Q: What chemical problem does this site pose?

A: The target is an addiction module protein from Cellvibrionales, possibly one domain of it. The site is mostly helical, with acidic side chains crowded beside small hydrophobic patches, so a binder must cover greasy surface without leaving buried charges unpartnered. Every structure and outcome discussed here is computed, not measured.

Q: The target sequence is: MELSLIQIALLIELTDKEIKQLKQVIDNPSSADDEVDDCGELSTQYIALESALAALYKSKWSKDCGQPSYEELAKKYTR
The starting antibody Fv is: VH: DVQLQESGPSLVKPSQTLSLTCSVTGDNVGKRQRSWIRKFPGNRLEYMGYVSADGGVDYNPSLKSRISITRDTSKNQYYLDLNSVTTEDTATYYCANGGMFYWGQGTLVTVSA VL: DIVLTQSPATLSVTPGNSVSLSCRASQSVGSLLHWYQQKSHESPRLLIKYASQLSSGIPSRFSGSGSGTDFTLSINSVETEDFGMYFCQQNYNLLPTFGGGTKLEIK

This is the structural model for those sequences.
């Protein structure tokens, strides 16, 4: 069973949301040191997952498929 | 208080396997990602790889054919095996925790005939 | 690989003066950039984590700034104990890499 392009896009969106939530914890001055470190470690894993999903999206995408290119899709994600 | 201590031979002959042990105190070895890093003469640092909390491994591609990182939760230790060493593998080897915020003291391994 | 380029390679400073050390990444690493000090015959010591967060037990004269590709470690009023090597390190992806280091030495 292969993931569809739409399913990959949804996974990219979920992964980006998680990265943003982890960043909020990391950047919050009130966060405990061990919580920051745990979130940092997890953030690295989700960023790697997002890169893998982006590569997968690009490999399945074609110009006339009816879905945005990865570059168009990625415009809404900030780092 | 978490402490990491490397141990193993300081001299290894070319073509042999370099085997090092990291002993962990103050934490369970299986609860965190456990890494190996080495520092070459001339101060260049190289990340070698890790064993994750769930037992998976990921290795620096430059080493992937020669490296093995394993652990023994009953001894609270994890290990580095580097096969087929050459003089270019002479370095100080460090074990490290999680995001590499905690390092052992390092152990110098010289590869020489 | 994400390449970290540190400059200058050597920085000579009179104690009491302030310095800035540069680390530039070949691609964005967000804030996942850390700074270490290493003195002769010692293991690396974490100074700054996540670009700007002072590690526990590190004097407040150390600070970090930057995000993305350009990062700075600043030492305000350098003390004699600060001389040694300084490395940046990224763990943005699954292959962490280190900068080549900046040697901080007495002028």
């Amino acid at each position: 069973m292969e993931l569809s392009l739409i399913q990959i896009a949804l996974l990219i969106e979920l992964t980006d949301k998680e990265i943003k939530q982890l960043k909020q914890v990391i950047d919050n001055p009130s966060s405990a040191d061990d919580e920051v470190d745990d979130c940092g470690e997890l953030s690295t894993q989700y960023i790697a997952l997002e890169s893998a999903l982006a590569a997968l999206y690009k490999s399945k995408w074609s110009k006339d498929c009816g879905q945005p290119s990865y570059e168009e899709l990625a415009k809404k994600y900030t780092r | 208080d978490v402490q990491l201590q490397e141990s193993g031979p300081s001299l290894v002959k070319p073509s042999q396997t370099l085997s090092l042990t990291c002993s962990v105190t103050g934490d369970n070895v299986g609860k965190r990602q456990r890494s190996w890093i080495r520092k070459f003469p001339g101060n260049r640092l190289e990340y070698m790889g890790y064993v994750s909390a769930d037992g998976g491994v990921d290795y620096n591609p430059s080493l992937k054919s020669r490296i093995s990182i394993t652990r023994d939760t009953s001894k609270n230790q994890y290990y580095l095996d580097l096969n087929s060493v050459t003089t270019e593998d002479t370095a100080t080897y460090y074990c490290a925790n999680g995001g590499m915020f905690y390092w052992g003291q390092g152990t110098l391994v010289t590869v020489s005939a | 690989d994400i390449v970290l380029t540190q400059s200058p390679a050597t920085l000579s400073v009179t104690p009491g003066n302030s310095v800035s050390l540069s680390c530039r990444a070949s691609q964005s690493v967000g804030s996942l950039l850390h700074w270490y000090q290493q003195k002769s015959h010692e293991s690396p010591r974490l100074l700054i984590k996540y670009a700007s967060q002072l590690s526990s037990g590190i004097p407040s004269r150390f600070s970090g700034s930057g995000s993305g590709t350009d990062f700075t470690l600043s030492i305000n009023s350098v003390e004699t104990e600060d001389f040694g090597m300084y490395f940046c390190q990224q763990n943005y992806n699954l292959l962490p890499t280190f900068g080549g280091g900046t040697k901080l030495e007495i002028k």
How do they meet?

A: Numbering runs sequentially along each chain, not by an antibody scheme. Binder residues are marked VH or VL, and unmarked ones are the target's. VH Arg32 forms salt bridges with Asp38 and Glu41, while VL Lys49 pairs with Asp37, against which VH Phe101 rests. VL Tyr50 covers Ile26, Val36 and Gly40. VL Gln53 hydrogen-bonds to the Ile26 backbone, and the VL Asn91 backbone to Thr44. VL Tyr92 and VL Leu94 meet Ile47 and Ala48, respectively.

Q: What happens with VL Lys49Phe, in the framework, and VL Tyr50His, in CDR-L2?

A: The predicted effect is negative, and no reliable binding pose emerges. Phenylalanine cannot form a salt bridge with Asp37, and histidine offers the Ile26 patch a smaller, more polar ring. Either could be responsible.

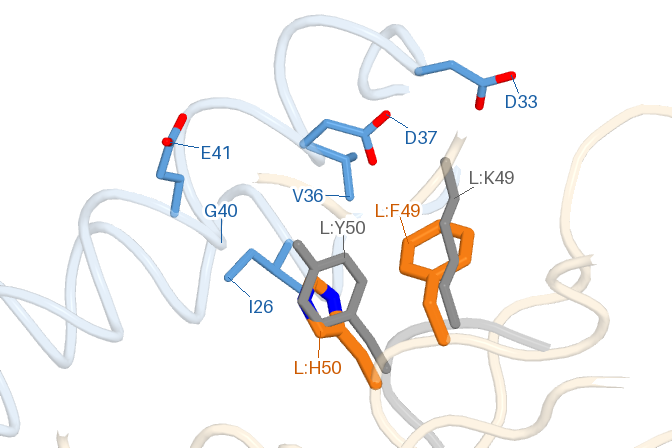
VL Lys49Phe and Tyr50His are overlaid on the earlier pose near Ile26, Val36 and Asp37, with old side chains gray, new ones orange and target residues blue. Here and below, any dashes link polar atoms that lie close in one sampled model; a bond that most other predictions lack is treated as absent in the text.

Q: And VH Phe101Met, in CDR-H3, with VL Tyr50Gln?

A: Here the predicted effect is strongly negative, again with an uncertain pose. The rings that lay against Asp37 and the Ile26 patch both become flexible chains, which plausibly cover those surfaces less well.

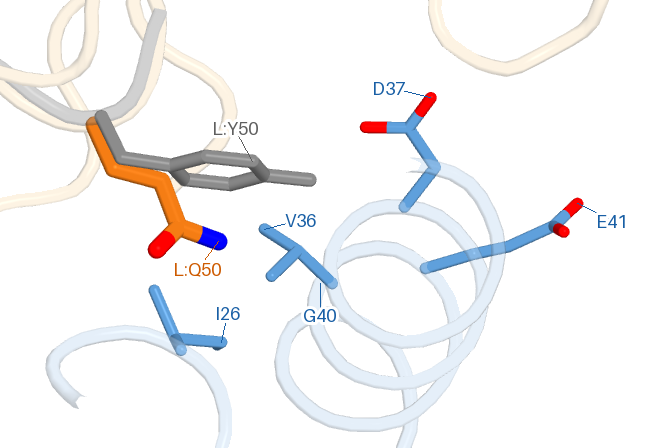
VL Tyr50Gln is overlaid on the earlier pose near Ile26, Val36 and Gly40.

Q: What about VL Gln53Arg, in CDR-L2?

A: Its predicted effect is strongly positive, and this design becomes the current lead. Glutamine bonded only to the Ile26 backbone. Arginine keeps that bond, adds one to the Asn28 backbone and leans on Val36. Its length and multiple hydrogen-bond donors seem well matched to the carbonyls where the helix gives way to a loop.

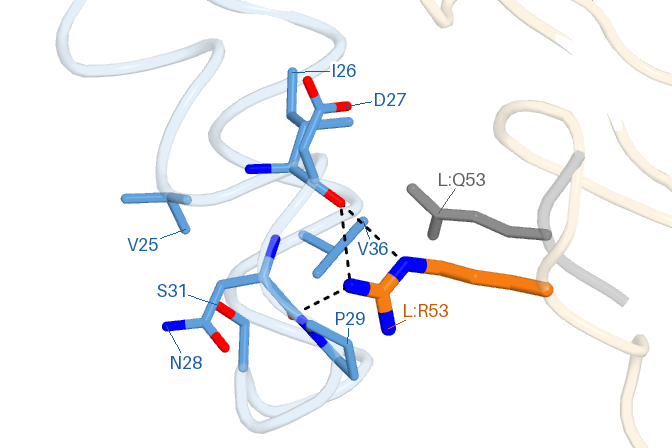
VL Gln53Arg is shown with Ile26, Asn28 and Val36.

Q: How does VL Lys49Arg fare with VL Tyr92Gln, in CDR-L3?

A: The pair has a negative predicted effect. Arginine keeps the salt bridges that lysine makes with Asp33 and Asp37 in the current lead, and glutamine still meets Ile47. VL Arg53 even gains a bond to the Ser31 backbone. The contacts do not explain the decline.

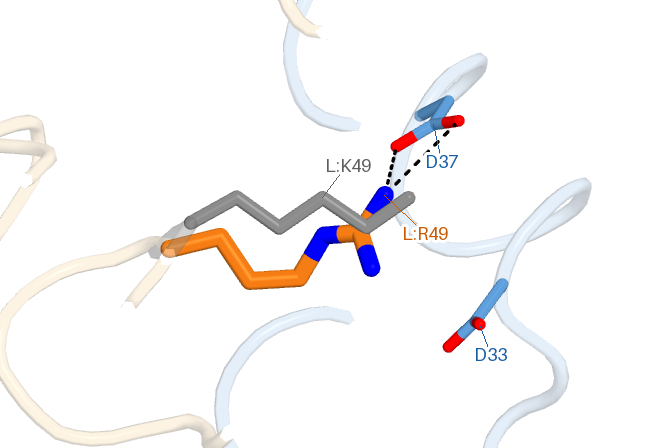
VL Lys49Arg is shown with Asp33 and Asp37.

Q: What if VH Phe101Asn is combined with VL Tyr92Ser?

A: The predicted effect is negative. Asparagine loses the ring's contact with Asp37, and serine only grazes Ile47. These small polar side chains probably leave gaps that the aromatics filled.

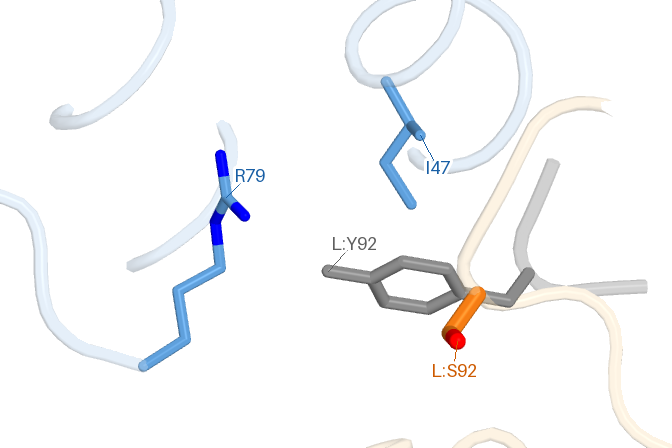
VL Tyr92Ser is shown with Ile47 and Arg79.

Q: What comes of VL Leu32Pro, in CDR-L1, with VL Tyr50Leu?

A: A strongly negative predicted effect, with no dependable pose. VL Leu32 only brushed the target, but proline could distort its loop. Leucine at VL 50 is hydrophobic, yet lacks the flat face that tyrosine spreads over Ile26, Val36, Asp37 and Gly40.

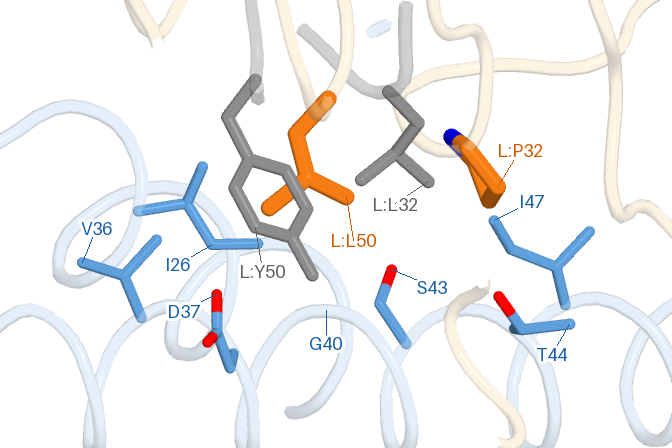
VL Leu32Pro and Tyr50Leu are shown with Ile26, Val36, Gly40 and Thr44.

Q: And VH Gln33Tyr, in CDR-H1, with VL Arg53Gln?

A: For this round the predicted effect is strongly negative. The tyrosine settles against Glu41, whereas VH Gln33 hardly reached Gln45. However, glutamine at VL 53 gives up Asn28 and Val36, keeping only the Ile26 bond. Undoing the earlier gain is the likely cause.

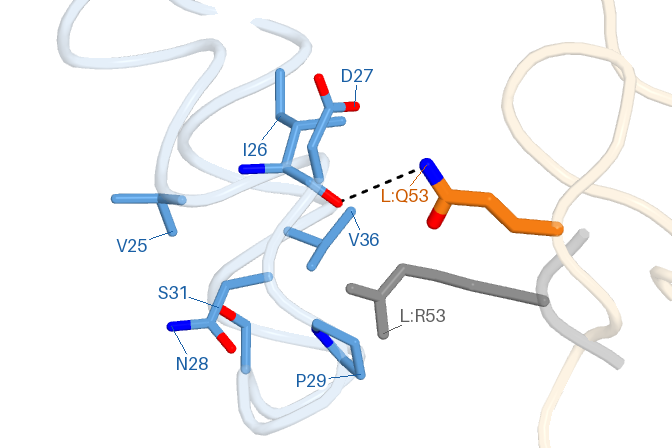
VL Arg53Gln is shown with Ile26, Asn28 and Val36.

Q: Suppose VL Arg53Gln is paired with VL Tyr92Asp?

A: The predicted effect is strongly negative, and the pose is unresolved. Besides removing arginine's extra contacts, this replaces the ring on Ile47 with a carboxylate, probably a poor neighbor for a hydrophobic side chain on an acidic surface.

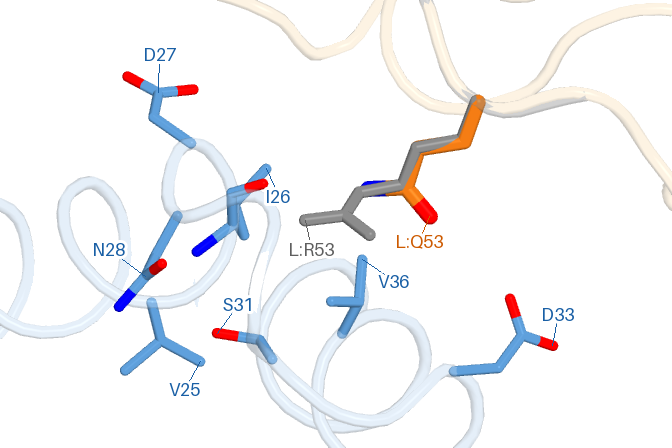
VL Arg53Gln is overlaid on the earlier pose near Ile26, Asn28 and Val36.

Q: What do VL Leu32Asn and VL Lys49Gln do?

A: Together they have a strongly negative predicted effect. Neutral glutamine loses the salt bridges to Asp33 and Asp37 and merely skims Val36, while asparagine keeps only a faint touch on Ile47. The VL Tyr50 contact with Gly40 and the VL Asn91 bond to Thr44 also disappear. New hydrogen bonds from VH Gln33 to Glu41 and VH Asn97 to Asp37 apparently cannot compensate.

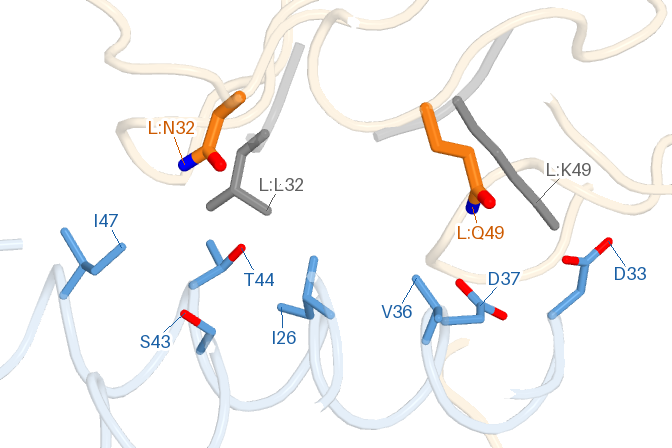
VL Leu32Asn and Lys49Gln are shown with Asp33, Asp37 and Ile47.

Q: What about VH Met100Leu, in CDR-H3?

A: The predicted effect is neutral, so the current lead stays. Neither side chain holds a contact with the target, which probably explains the tolerance.

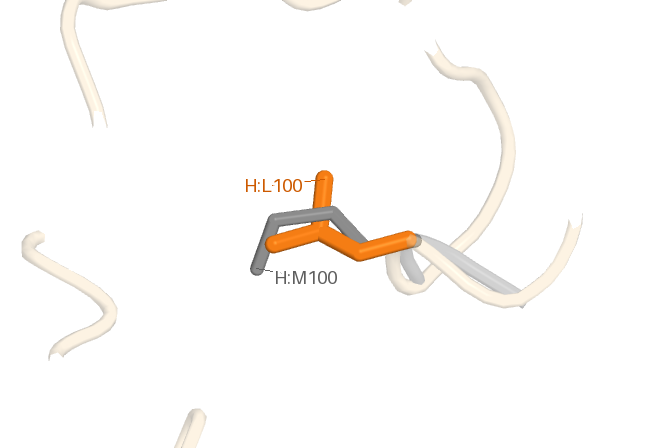
VH Met100Leu is shown, with no target residue close enough to draw.

Q: And VL Tyr50Ser?

A: Even alone, it has a strongly negative predicted effect and leaves no trustworthy pose. Serine offers a hydroxyl but no ring to cover Ile26, Val36 and Gly40. This isolates VL Tyr50 as important and suggests that its loss contributed to the earlier paired declines.

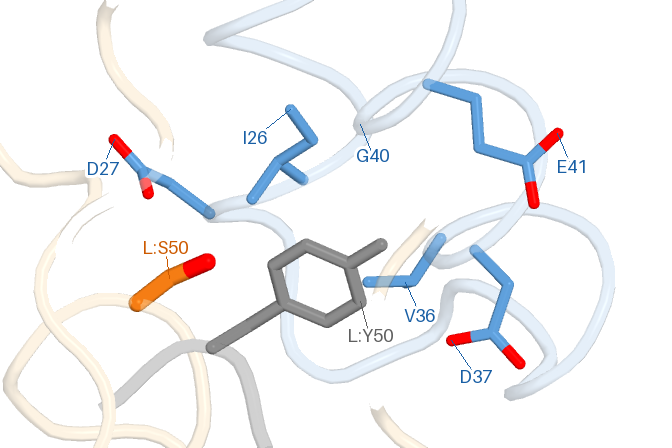
VL Tyr50Ser is shown with Ile26, Val36 and Gly40.

Q: How does VL Gly30Glu, in CDR-L1, do with VL Asn91Gly, in CDR-L3?

A: The predicted effect is positive, and both mutations join VL Arg53 in the current lead. VL Gly30 had no lasting contact, but glutamate lies against Arg79 and forms a salt bridge, using a basic spot on this acidic target. The Thr44 bond survives at VL 91 because it comes from the backbone. The salt bridge is a plausible cause, though neither mutation is tested alone.

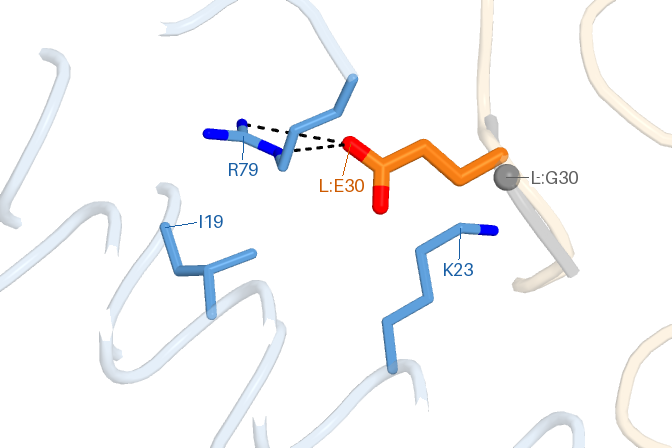
VL Gly30Glu is shown with Lys23 and Arg79.

Q: What does VH Val29Ile, in CDR-H1, do?

A: Its predicted effect is negligible, and it is not kept. Neither valine nor the slightly larger isoleucine engages the target steadily.

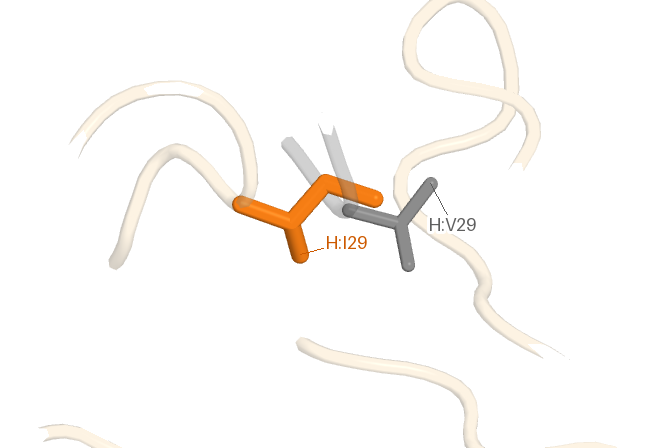
VH Val29Ile is shown, with no target residue near enough to draw.

Q: And VL Glu30Tyr with VL Tyr50Val?

A: The predicted effect comes out negative. The new tyrosine contacts Ile47 and hydrogen-bonds to Arg79, but the salt bridge is gone. Valine keeps Ile26 and Val36 while missing Gly40. The interface also shifts: VL Arg53 trades its Ile26 and Asn28 bonds for one to Ser31, VH Met100 replaces VH Phe101 against Asp37, and the VH Gly99 backbone bonds to Glu41. Both mutations may contribute.

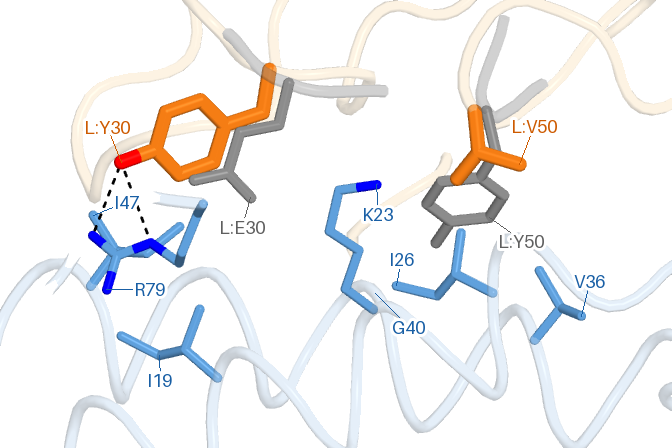
VL Glu30Tyr and Tyr50Val are shown with Ile26, Val36, Ile47 and Arg79.

Q: What about VL Leu32Tyr with VL Pro96Phe, in CDR-L3?

A: This round's predicted effect is positive, and both enter the current lead. Where leucine made only glancing contacts, tyrosine fits against Lys23, Ser43 and Ile47 and hydrogen-bonds to Ser43. Phenylalanine reaches Thr44, which proline did not. VL Glu30 adds a salt bridge to Lys23, the VH Gln33 backbone bonds to Glu41, and VL Leu94 moves from Ala48 to Thr44. The larger rings seem to fill spare room, though their shares cannot be separated.

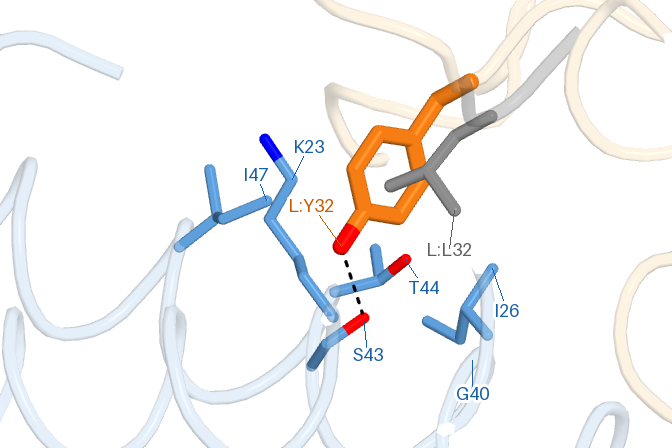
VL Leu32Tyr is shown with Lys23, Ser43 and Ile47.

Q: And VH Gln33Phe with VH Gly98Phe, in CDR-H3?

A: The predicted effect is neutral, and neither is retained. VH 33 exchanges its backbone bond to Glu41 for contact with Gln45. The ring at VH 98 presses on Glu41, which glycine scarcely met, and VL Leu94 regains Ala48. Added packing against polar residues may simply offset the lost bond.

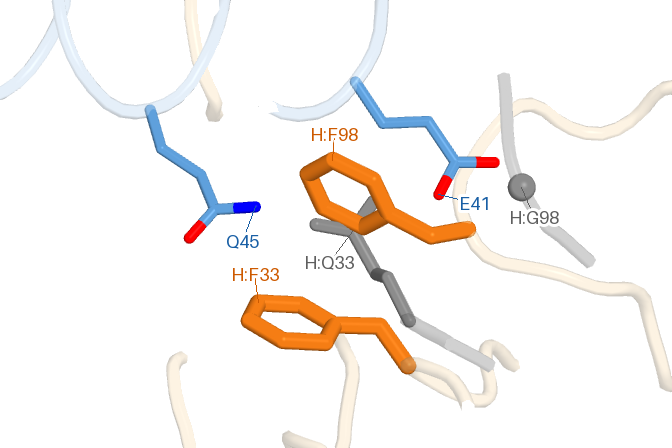
VH Gln33Phe and Gly98Phe are shown with Glu41 and Gln45.

Q: Which design is best overall?

A: The one carrying VL Gly30Glu, Leu32Tyr, Gln53Arg, Asn91Gly and Pro96Phe, with VH unchanged. It is predicted to be far better than the start, and its interface is modelled with confidence.

Its sequence is: VH: DVQLQESGPSLVKPSQTLSLTCSVTGDNVGKRQRSWIRKFPGNRLEYMGYVSADGGVDYNPSLKSRISITRDTSKNQYYLDLNSVTTEDTATYYCANGGMFYWGQGTLVTVSA VL: DIVLTQSPATLSVTPGNSVSLSCRASQSVESYLHWYQQKSHESPRLLIKYASRLSSGIPSRFSGSGSGTDFTLSINSVETEDFGMYFCQQGYNLLFTFGGGTKLEIK

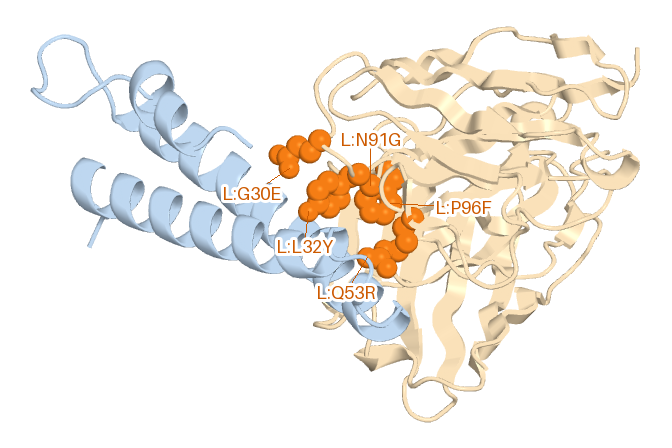
The whole final complex is shown with the target pale blue, the binder pale orange and the side chains that differ from the start as orange spheres.

Q: What does this target want from a binder?

A: The predictions favor a tyrosine at VL 50 over Ile26, Val36 and Gly40, and an arginine at VL 53 bonding to the Ile26 and Asn28 backbone. These two have the clearest support, from single mutations.

Around them, the favored design matches charges locally: VL Lys49 with Asp33 and Asp37, VH Arg32 with Asp38 and Glu41, and VL Glu30 with Lys23 and Arg79. Aromatics supply much of the packing, with VL Tyr32 at Ser43 and Ile47, VL Tyr92 at Ile47, VL Phe96 at Thr44 and VH Phe101 at Asp37. Glycine suffices at VL 91, where the backbone makes the bond.

The predictions argue against shrinking VL Tyr50 or giving up VL Arg53. From paired mutations only, they also discourage neutralizing VL Lys49 or replacing the rings at VL 92 and VH 101 with polar side chains. Conservative swaps away from the target, or extra bulk beside Glu41 and Gln45, bring no predicted gain.